The target is a glutaredoxin from Bacillaceae: MEVIVFSAKSCGFCHQQSEFLKRNGVEFIEKDVMADKTVFQEFQSLGGTGTPFTIVKRDGAIASKITGFNKDKLVQDLGIEELNG

The starting binder is an antibody Fv, numbered sequentially along each chain: VH: QVQLQQSGAELVKPGASVKLSCKASGYDFTYSQIQWVKQRPGQGLEWIGEIITFFRKINYNQKFKGKATLTVDTSSSTAYMQLSSLTSEDSAVYYCANDQLSKSYWGQGTTLTVSS VL: DVVMTQTPLSLPVSLGDQASISCRSSQSLVDSDGDYWLHWYLQKPGQSPKLLIYKASNRASGVPDRFSGSGSGTDFTLKISRVEAEDLGVYFCSQVTADSETFGGGTKLEIK

The predicted pose of the binder on its target:
């Protein structure tokens, strides 16, 4: 399973999601859509409409696309068992 | 279907300014970018810059800083490029474009002629 | 500043020939995923440019499989396995960086 998060430094929900994923032991690659033209073009090509935008890949295929910090969908699609919760 | 419709040909005098438009349809303009490209007659393509509508971020080719000013009006789904202090070197076809990696959409081009 | 050099400037062919066009960048520009953001476009007479290949080797939507792109580092190639009349025009490479794009000078594919 590979998790990619498109984010921006000015995005409060991106920070909250990053902290949530780290607390739950989820490894992810973070890509800054504001810092790099190529990252924005990739984000747009995947249907990105806001940040954070999370892509879940399984066996090299996209299994889920999650727009915004949607805790319930992250828990469901990543198989998260909340440790503090 | 995605379309980029550009404004009509312009004939202007040296020293003037002109504002070219690029109206987008067939997709959500709010979450997009519009690039601008110059092509002089019989010559290659020259990237001017882009405006990323979602973040209101502008990247300019250094050569065009001070020459070109990029703006957008999201309520009309229209991107604009203003060219200032026009000279004969600014006579060209100007394209707007939207790049989505596997898909690339280009306007039909606007011919600008700067003539005394 | 990235400089893109295309060769040849003009490539005369017969229909059915294989064609090969080269693009060289002054810098190796690779992203963190190992991808080269080099694109190929075709501009037919009187038309806007159209994307053929993105990220060095991926065909754009609707592009026939006779077009292929390859290369790495600073050297990239566009190949056409069998040239058809609709393939004639000027080919441009471009390289995308974090904040800019640079086009090559173009290669005119024309009939002998």
């Amino acid at each position: 399973m590979e998790v990619i998060v498109f984010s921006a430094k000015s995005c409060g929900f991106c920070h909250q999601q990053s902290e949530f994923l780290k607390r739950n032991g989820v490894e992810f690659i973070e890509k800054d859509v504001m810092a790099d033209k190529t990252v924005f073009q990739e984000f747009q090509s995947l249907g990105g409409t806001g940040t954070p935008f999370t892509i879940v890949k399984r066996d090299g295929a996209i299994a889920s696309k999650i727009t915004g910090f949607n805790k319930d969908k992250l828990v469901q699609d990543l198989g998260i068992e909340e440790l503090n919760g | 279907q995605v379309q980029l419709q550009q404004s009509g040909a312009e004939l202007v005098k040296p020293g003037a300014s002109v504002k070219l438009s690029c109206k987008a349809s067939g997709y959500d303009f709010t979450y997009s970018q519009i690039q601008w490209v110059k092509q002089r007659p019989g010559q290659g393509l020259e990237w001017i810059g882009e405006i990323i509508t979602f973040f209101r971020k502008i990247n300019y080719n250094q050569k065009f800083k001070g020459k070109a000013t990029l703006t957008v009006d999201t309520s009309s789904s229209t991107a604009y490029m203003q060219l200032s202090s026009l000279t004969s070197e600014d006579s060209a076809v100007y394209y707007c474009a939207n790049d989505q990696l596997s898909k690339s959409y280009w306007g039909q081009g606007t011919t600008l002629t700067v003539s005394s | 500043d990235v400089v893109m050099t295309q060769t040849p400037l003009s490539l005369p062919v017969s229909l059915g020939d294989q064609a090969s066009i080269s693009c060289r960048s002054s810098q190796s520009l690779v992203d963190s995923d190992g991808d080269y953001w080099l694109h190929w476009y075709l501009q037919k007479p009187g038309q806007s440019p159209k994307l053929l290949i993105y990220k060095a080797s991926n065909r754009a939507s609707g592009v026939p499989d006779r077009f292929s792109g390859s290369g790495s580092g600073t050297d990239f190639t566009l190949k056409i396995s069998r040239v058809e009349a609709e393939d004639l025009g000027v080919y441009f490479c471009s390289q995308v960086t974090a904040d800019s794009e640079t086009f090559g000078g173009g290669t005119k594919l024309e009939i002998k």

The site centers on a target helix bearing Lys37, Phe40, Gln41 and Gln44, flanked by loops and the strand residue Lys31. Antibody residues are always marked heavy or light; the rest are the target's. Every structure and binding outcome here is computed, not measured. Each candidate is compared with the template, the best design so far.

What happens with light W37Q and S100Y? Light Trp37, in the framework, packs against Thr38 and Gln41; light Ser100 grazes Lys37.

Prediction: affinity falls. Light Gln37 keeps only Thr38, and hydrogen bonds from heavy Gln35 to Lys37 and heavy Asn98 to Gln44 disappear. Losing the broad ring may contribute.

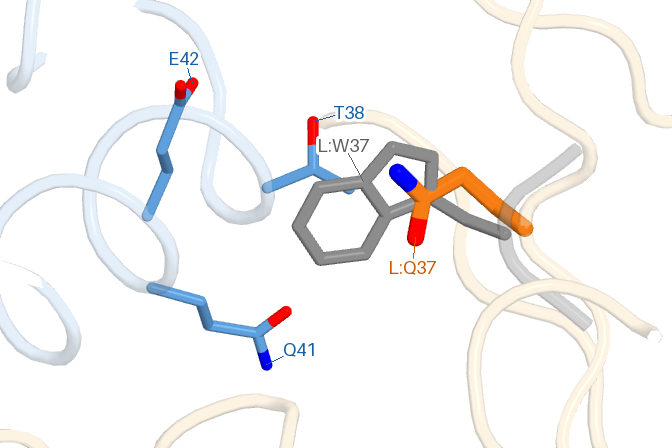
Light W37Q near Thr38, Gln41 and Glu42, with the old side chain gray, the new orange and the target blue. In every panel, a dashed line is a polar contact in that particular model; the text counts only contacts that most of the models share.

How does heavy L101W fare in CDR-H3, where leucine rests on Gln41 and Ser45?

Prediction: a large loss. No reliable pose emerges; tryptophan may be too bulky against the helix.

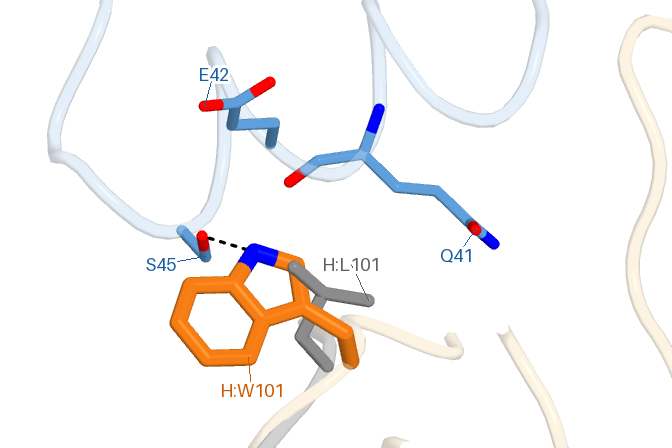
Heavy L101W near Gln41, Glu42 and Ser45.

What about heavy D99E, lengthening an aspartate that brushes Gln41 and Gln44?

Prediction: affinity holds steady. Glutamate keeps the charge and the same marginal contact.

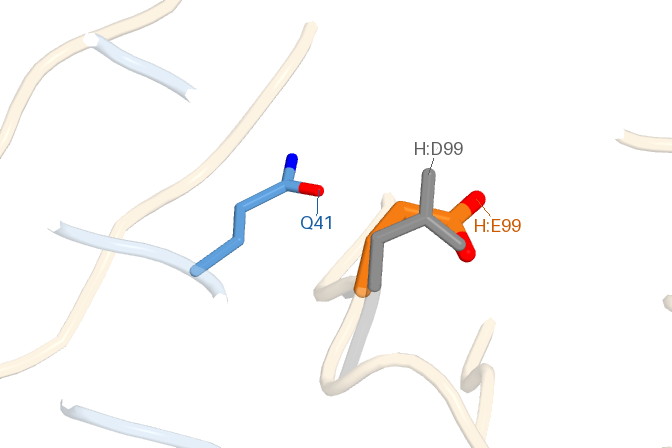
Heavy D99E near Gln41.

What if that aspartate shrinks instead, with heavy D99S, while light V96T replaces a valine lying against Lys37?

Prediction: affinity falls steeply. The pose becomes uncertain, so contacts cannot tell which replacement is responsible.

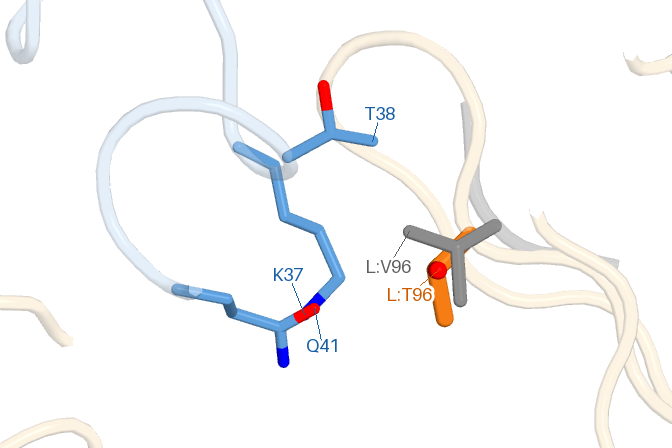
Light V96T, overlaid on the template's pose, near Lys37, Thr38 and Gln41.

What do heavy Y31W and light L29Y do? Heavy Tyr31 in CDR-H1 touches Thr49; light Leu29 in CDR-L1 has no lasting contact.

Prediction: a gain, making this the template. Heavy Trp31 spreads across Phe43, Thr49, Gly50 and Thr51 and hydrogen-bonds to Thr49's backbone. Light Tyr29 bonds to Asp36 and meets Thr38, while the backbones of heavy Gln33 and Asp99 bond to Gln44. Both rings offer packing surface plus a donor, so either could help.

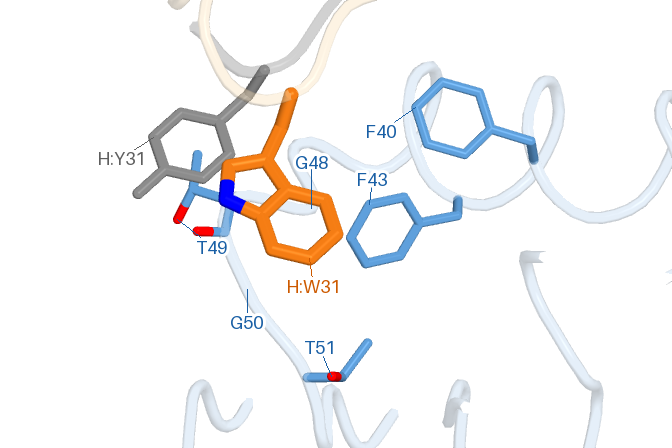
Heavy Y31W near Phe43, Thr49, Gly50 and Thr51.

What follows from heavy D28S and E50Y? Heavy Asp28 now touches Thr49, and heavy Glu50 forms a salt bridge with Lys37.

Prediction: little change. The Thr49 contact and salt bridge go, but heavy Tyr50 packs against Lys37 and heavy Gln33 hydrogen-bonds to it, perhaps compensating.

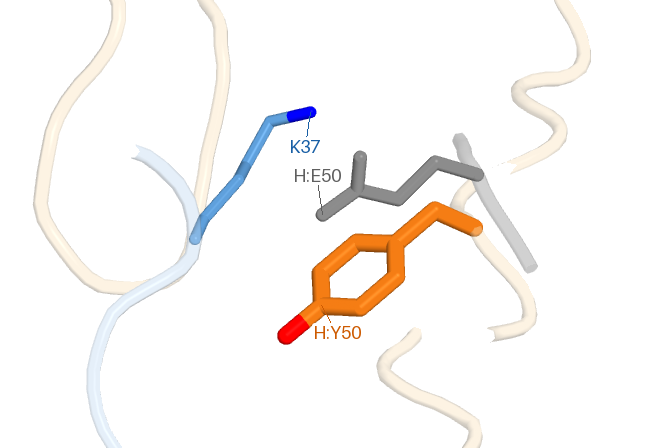
Heavy E50Y near Lys37.

How about heavy S32A with light D33N? The serine skims Phe40 and Gln44; the aspartate pairs with Lys31 but sits near the like-charged Glu42.

Prediction: the pair impairs binding. Alanine remains peripheral, and asparagine reduces the salt bridge to a hydrogen bond. That attraction may have outweighed the repulsion.

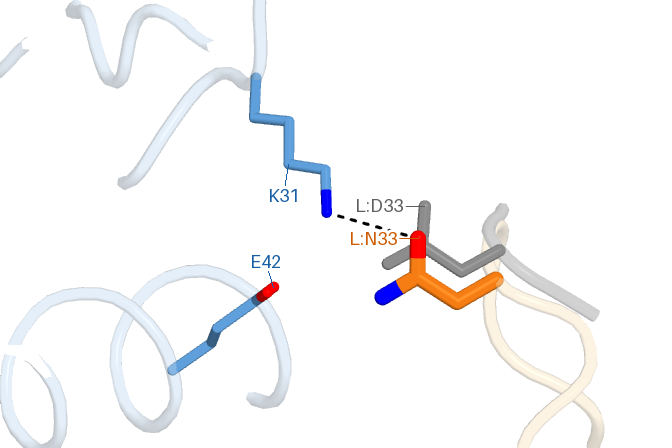
Light D33N near Lys31 and Glu42.

What comes of light A98E and E101R in CDR-L3? Light Ala98 meets Asp36 and bonds backbone to backbone with Lys37, which light Glu101 hardly reaches.

Prediction: a loss. Those contacts persist, but heavy-chain hydrogen bonds to Lys37 and Gln44 vanish. Each new side chain lies near a like charge, a possible cause.

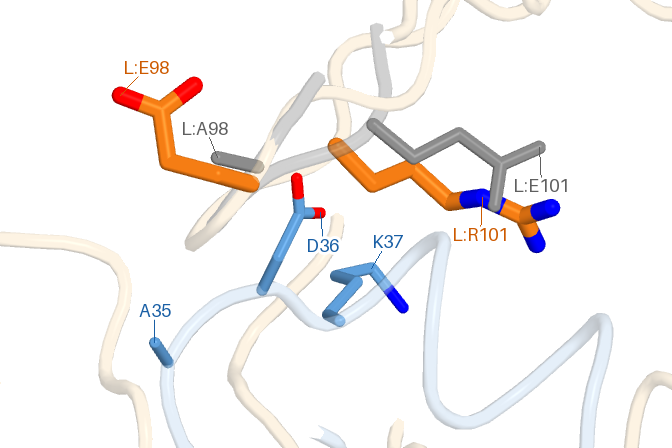
Light A98E and E101R near Asp36 and Lys37.

Where do heavy N98R and L101I lead? The asparagine hydrogen-bonds to Gln44, and the leucine now rests on Ser45.

Prediction: affinity drops. Isoleucine contacts Gln41, Glu42 and Ser45, but arginine scarcely reaches Gln44, which loses other heavy-chain contacts too. Disrupting that polar network probably matters.

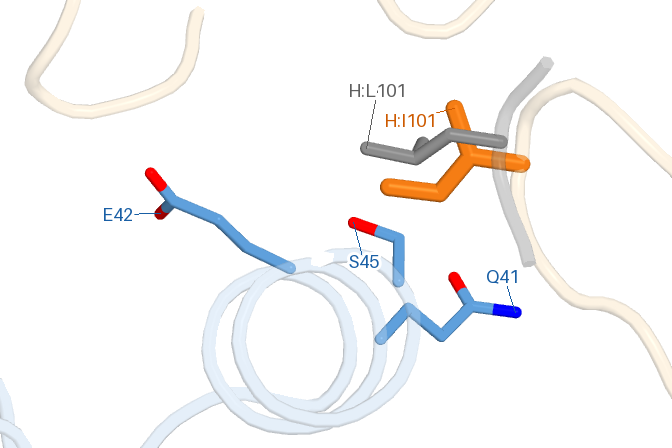
Heavy L101I near Gln41, Glu42 and Ser45.

What does light A98P alone do to the alanine's contacts with Asp36 and Lys37?

Prediction: essentially no change, although backbone bonds to Gln44 lapse. Proline keeps both local contacts, suggesting that the Lys37 bond uses its carbonyl.

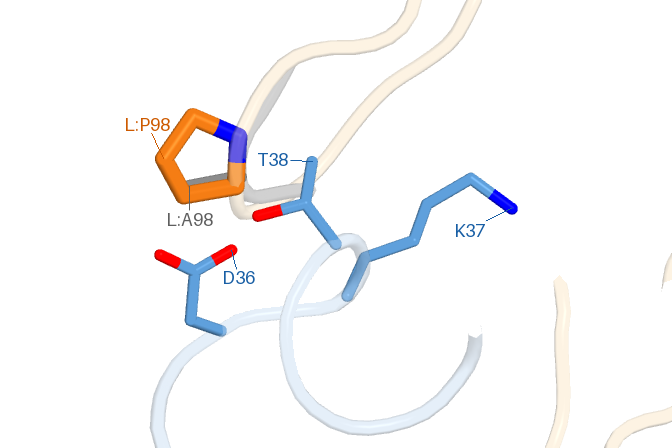
Light A98P near Asp36, Lys37 and Thr38.

And light D31E, extending an aspartate that only grazes Thr38?

Prediction: affinity falls. Glutamate bonds to Thr38 but approaches the negative Asp36. Light Tyr29 loses its contacts and light Asp33 its salt bridge, apparently outweighing the new bond.

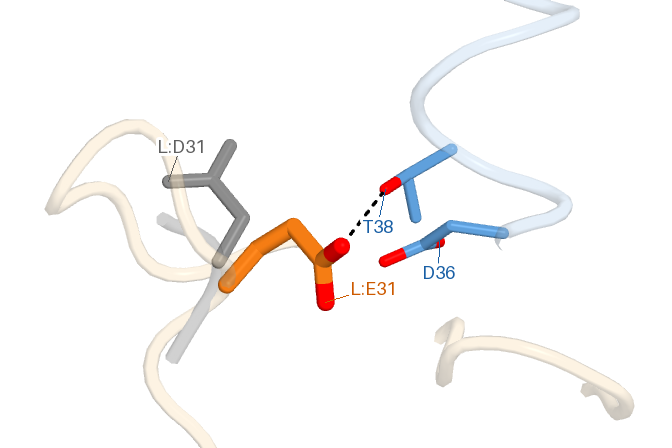
Light D31E near Asp36 and Thr38.

What is the effect of light D99V, removing a charge at the fringe of Lys37?

Prediction: affinity stays level. Valine is equally peripheral, so the charge probably contributes little.

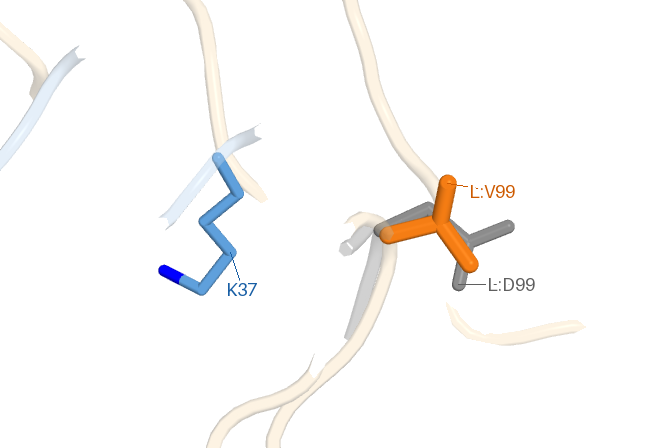
Light D99V near Lys37.

What of heavy S32R, in place of the serine skimming Phe40 and Gln44?

Prediction: no appreciable shift. Arginine lies along Gln44 and bonds to Gly48's backbone, while heavy Gln100 leaves Ser45. The cost of ordering a flexible side chain may cancel the benefit.

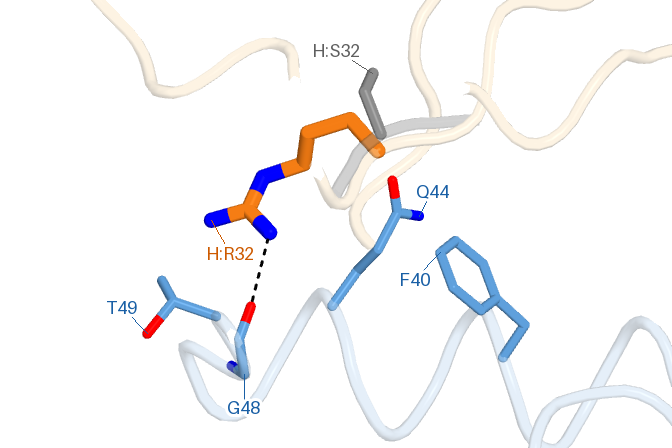
Heavy S32R near Phe40, Gln44 and Gly48.

How do heavy Q33H and Q100Y perform? Heavy Gln33 touches Phe40 and bonds through its backbone to Gln44; heavy Gln100 lies against Gln44 and Ser45.

Prediction: a loss. Histidine adds Gln41 contact, but tyrosine misses Ser45. Gln44 trades two backbone partners for one from heavy Trp31. Either rigid ring may fit poorly.

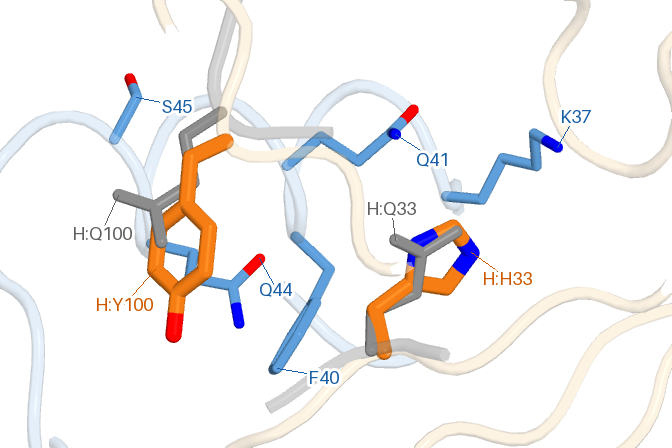
Heavy Q33H and Q100Y near Phe40, Gln41, Gln44 and Ser45.

What about heavy Q33M alone, replacing that same glutamine beside Phe40?

Prediction: affinity rises, and this candidate becomes the template. Methionine packs against Lys37, Phe40 and Gln41; its flexible, nonpolar chain plausibly suits the ring and its neighbors' hydrocarbon stems. Heavy Asp99 bonds to Gln41 and light Ser100's backbone to Lys37, while heavy Gln35's bond to Lys37 and the backbone bonds to Gln44 go.

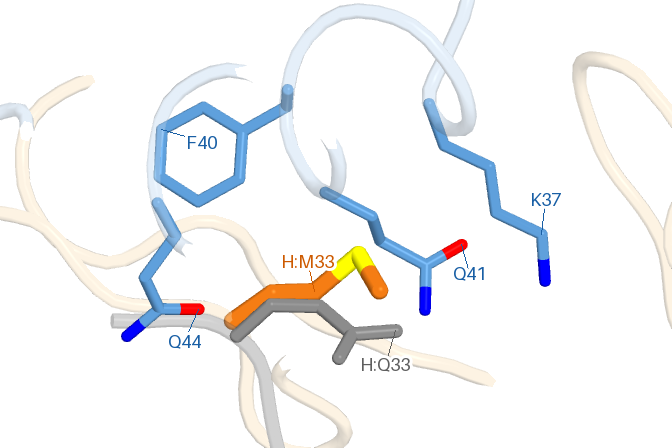
Heavy Q33M near Lys37, Phe40, Gln41 and Gln44.

How does heavy S32Y fare, where serine still brushes Phe40 and Gln44?

Prediction: binding is impaired. Tyrosine makes no closer contact, and heavy Asn98 loses its bond to Gln44, perhaps because the ring disturbs neighboring loops.

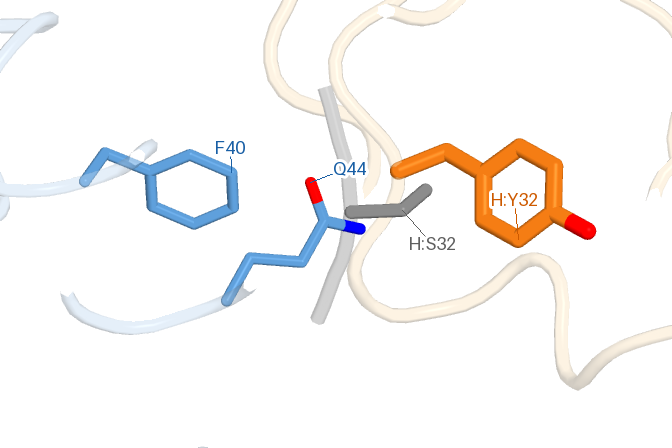
Heavy S32Y near Phe40 and Gln44.

What results from heavy F55Y and light V96P? The CDR-H2 phenylalanine covers Ala8, Val33 and Met34; the valine now just skirts Lys37, Thr38 and Gln41.

Prediction: affinity is about unchanged. Tyrosine covers the same nonpolar patch, proline meets Thr38, and light Glu101 gains a salt bridge with Lys37. The contacts leave the lack of gain unexplained.

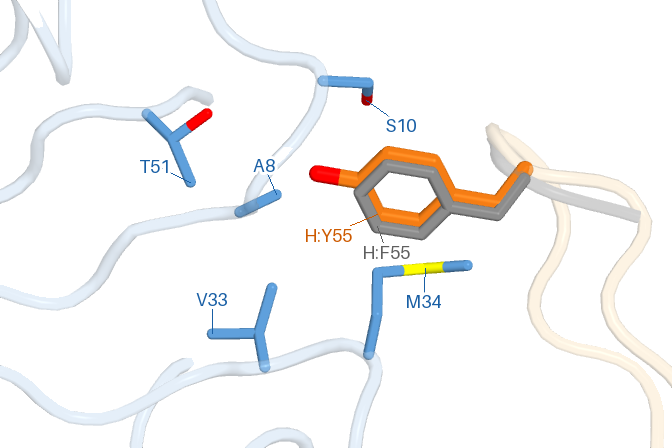
Heavy F55Y near Ala8, Val33 and Met34.

The best design carries heavy Y31W, heavy Q33M and light L29Y, with a large predicted gain over the start and a moderately confident modelled interface: VH: QVQLQQSGAELVKPGASVKLSCKASGYDFTWSMIQWVKQRPGQGLEWIGEIITFFRKINYNQKFKGKATLTVDTSSSTAYMQLSSLTSEDSAVYYCANDQLSKSYWGQGTTLTVSS VL: DVVMTQTPLSLPVSLGDQASISCRSSQSYVDSDGDYWLHWYLQKPGQSPKLLIYKASNRASGVPDRFSGSGSGTDFTLKISRVEAEDLGVYFCSQVTADSETFGGGTKLEIK

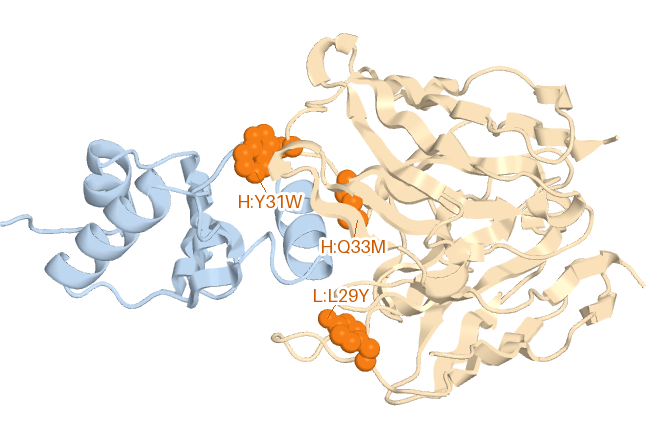
The final complex, with the target pale blue, the binder pale orange and the changed side chains as orange spheres.

What, then, does this target want? The predictions favor flexible, nonpolar methionine at heavy 33 against Phe40, and aromatic donors at the flanks: heavy Trp31 on the Thr49 loop and light Tyr29 at Asp36, a pair tested only together. An aromatic at heavy 55 covers Val33 and Met34, and light Trp37 covers Thr38 and Gln41.

Among polar contacts, they favor keeping heavy Asn98 bonded to Gln44 and light Asp33 paired with Lys31, since every candidate shown losing either has lower predicted affinity. Heavy Glu50 pairs with Lys37 but appears more negotiable. The predictions argue against tryptophan at heavy 101, tyrosine at heavy 32 and added negative charge near Asp36, and extra contacts count for little when they displace existing ones.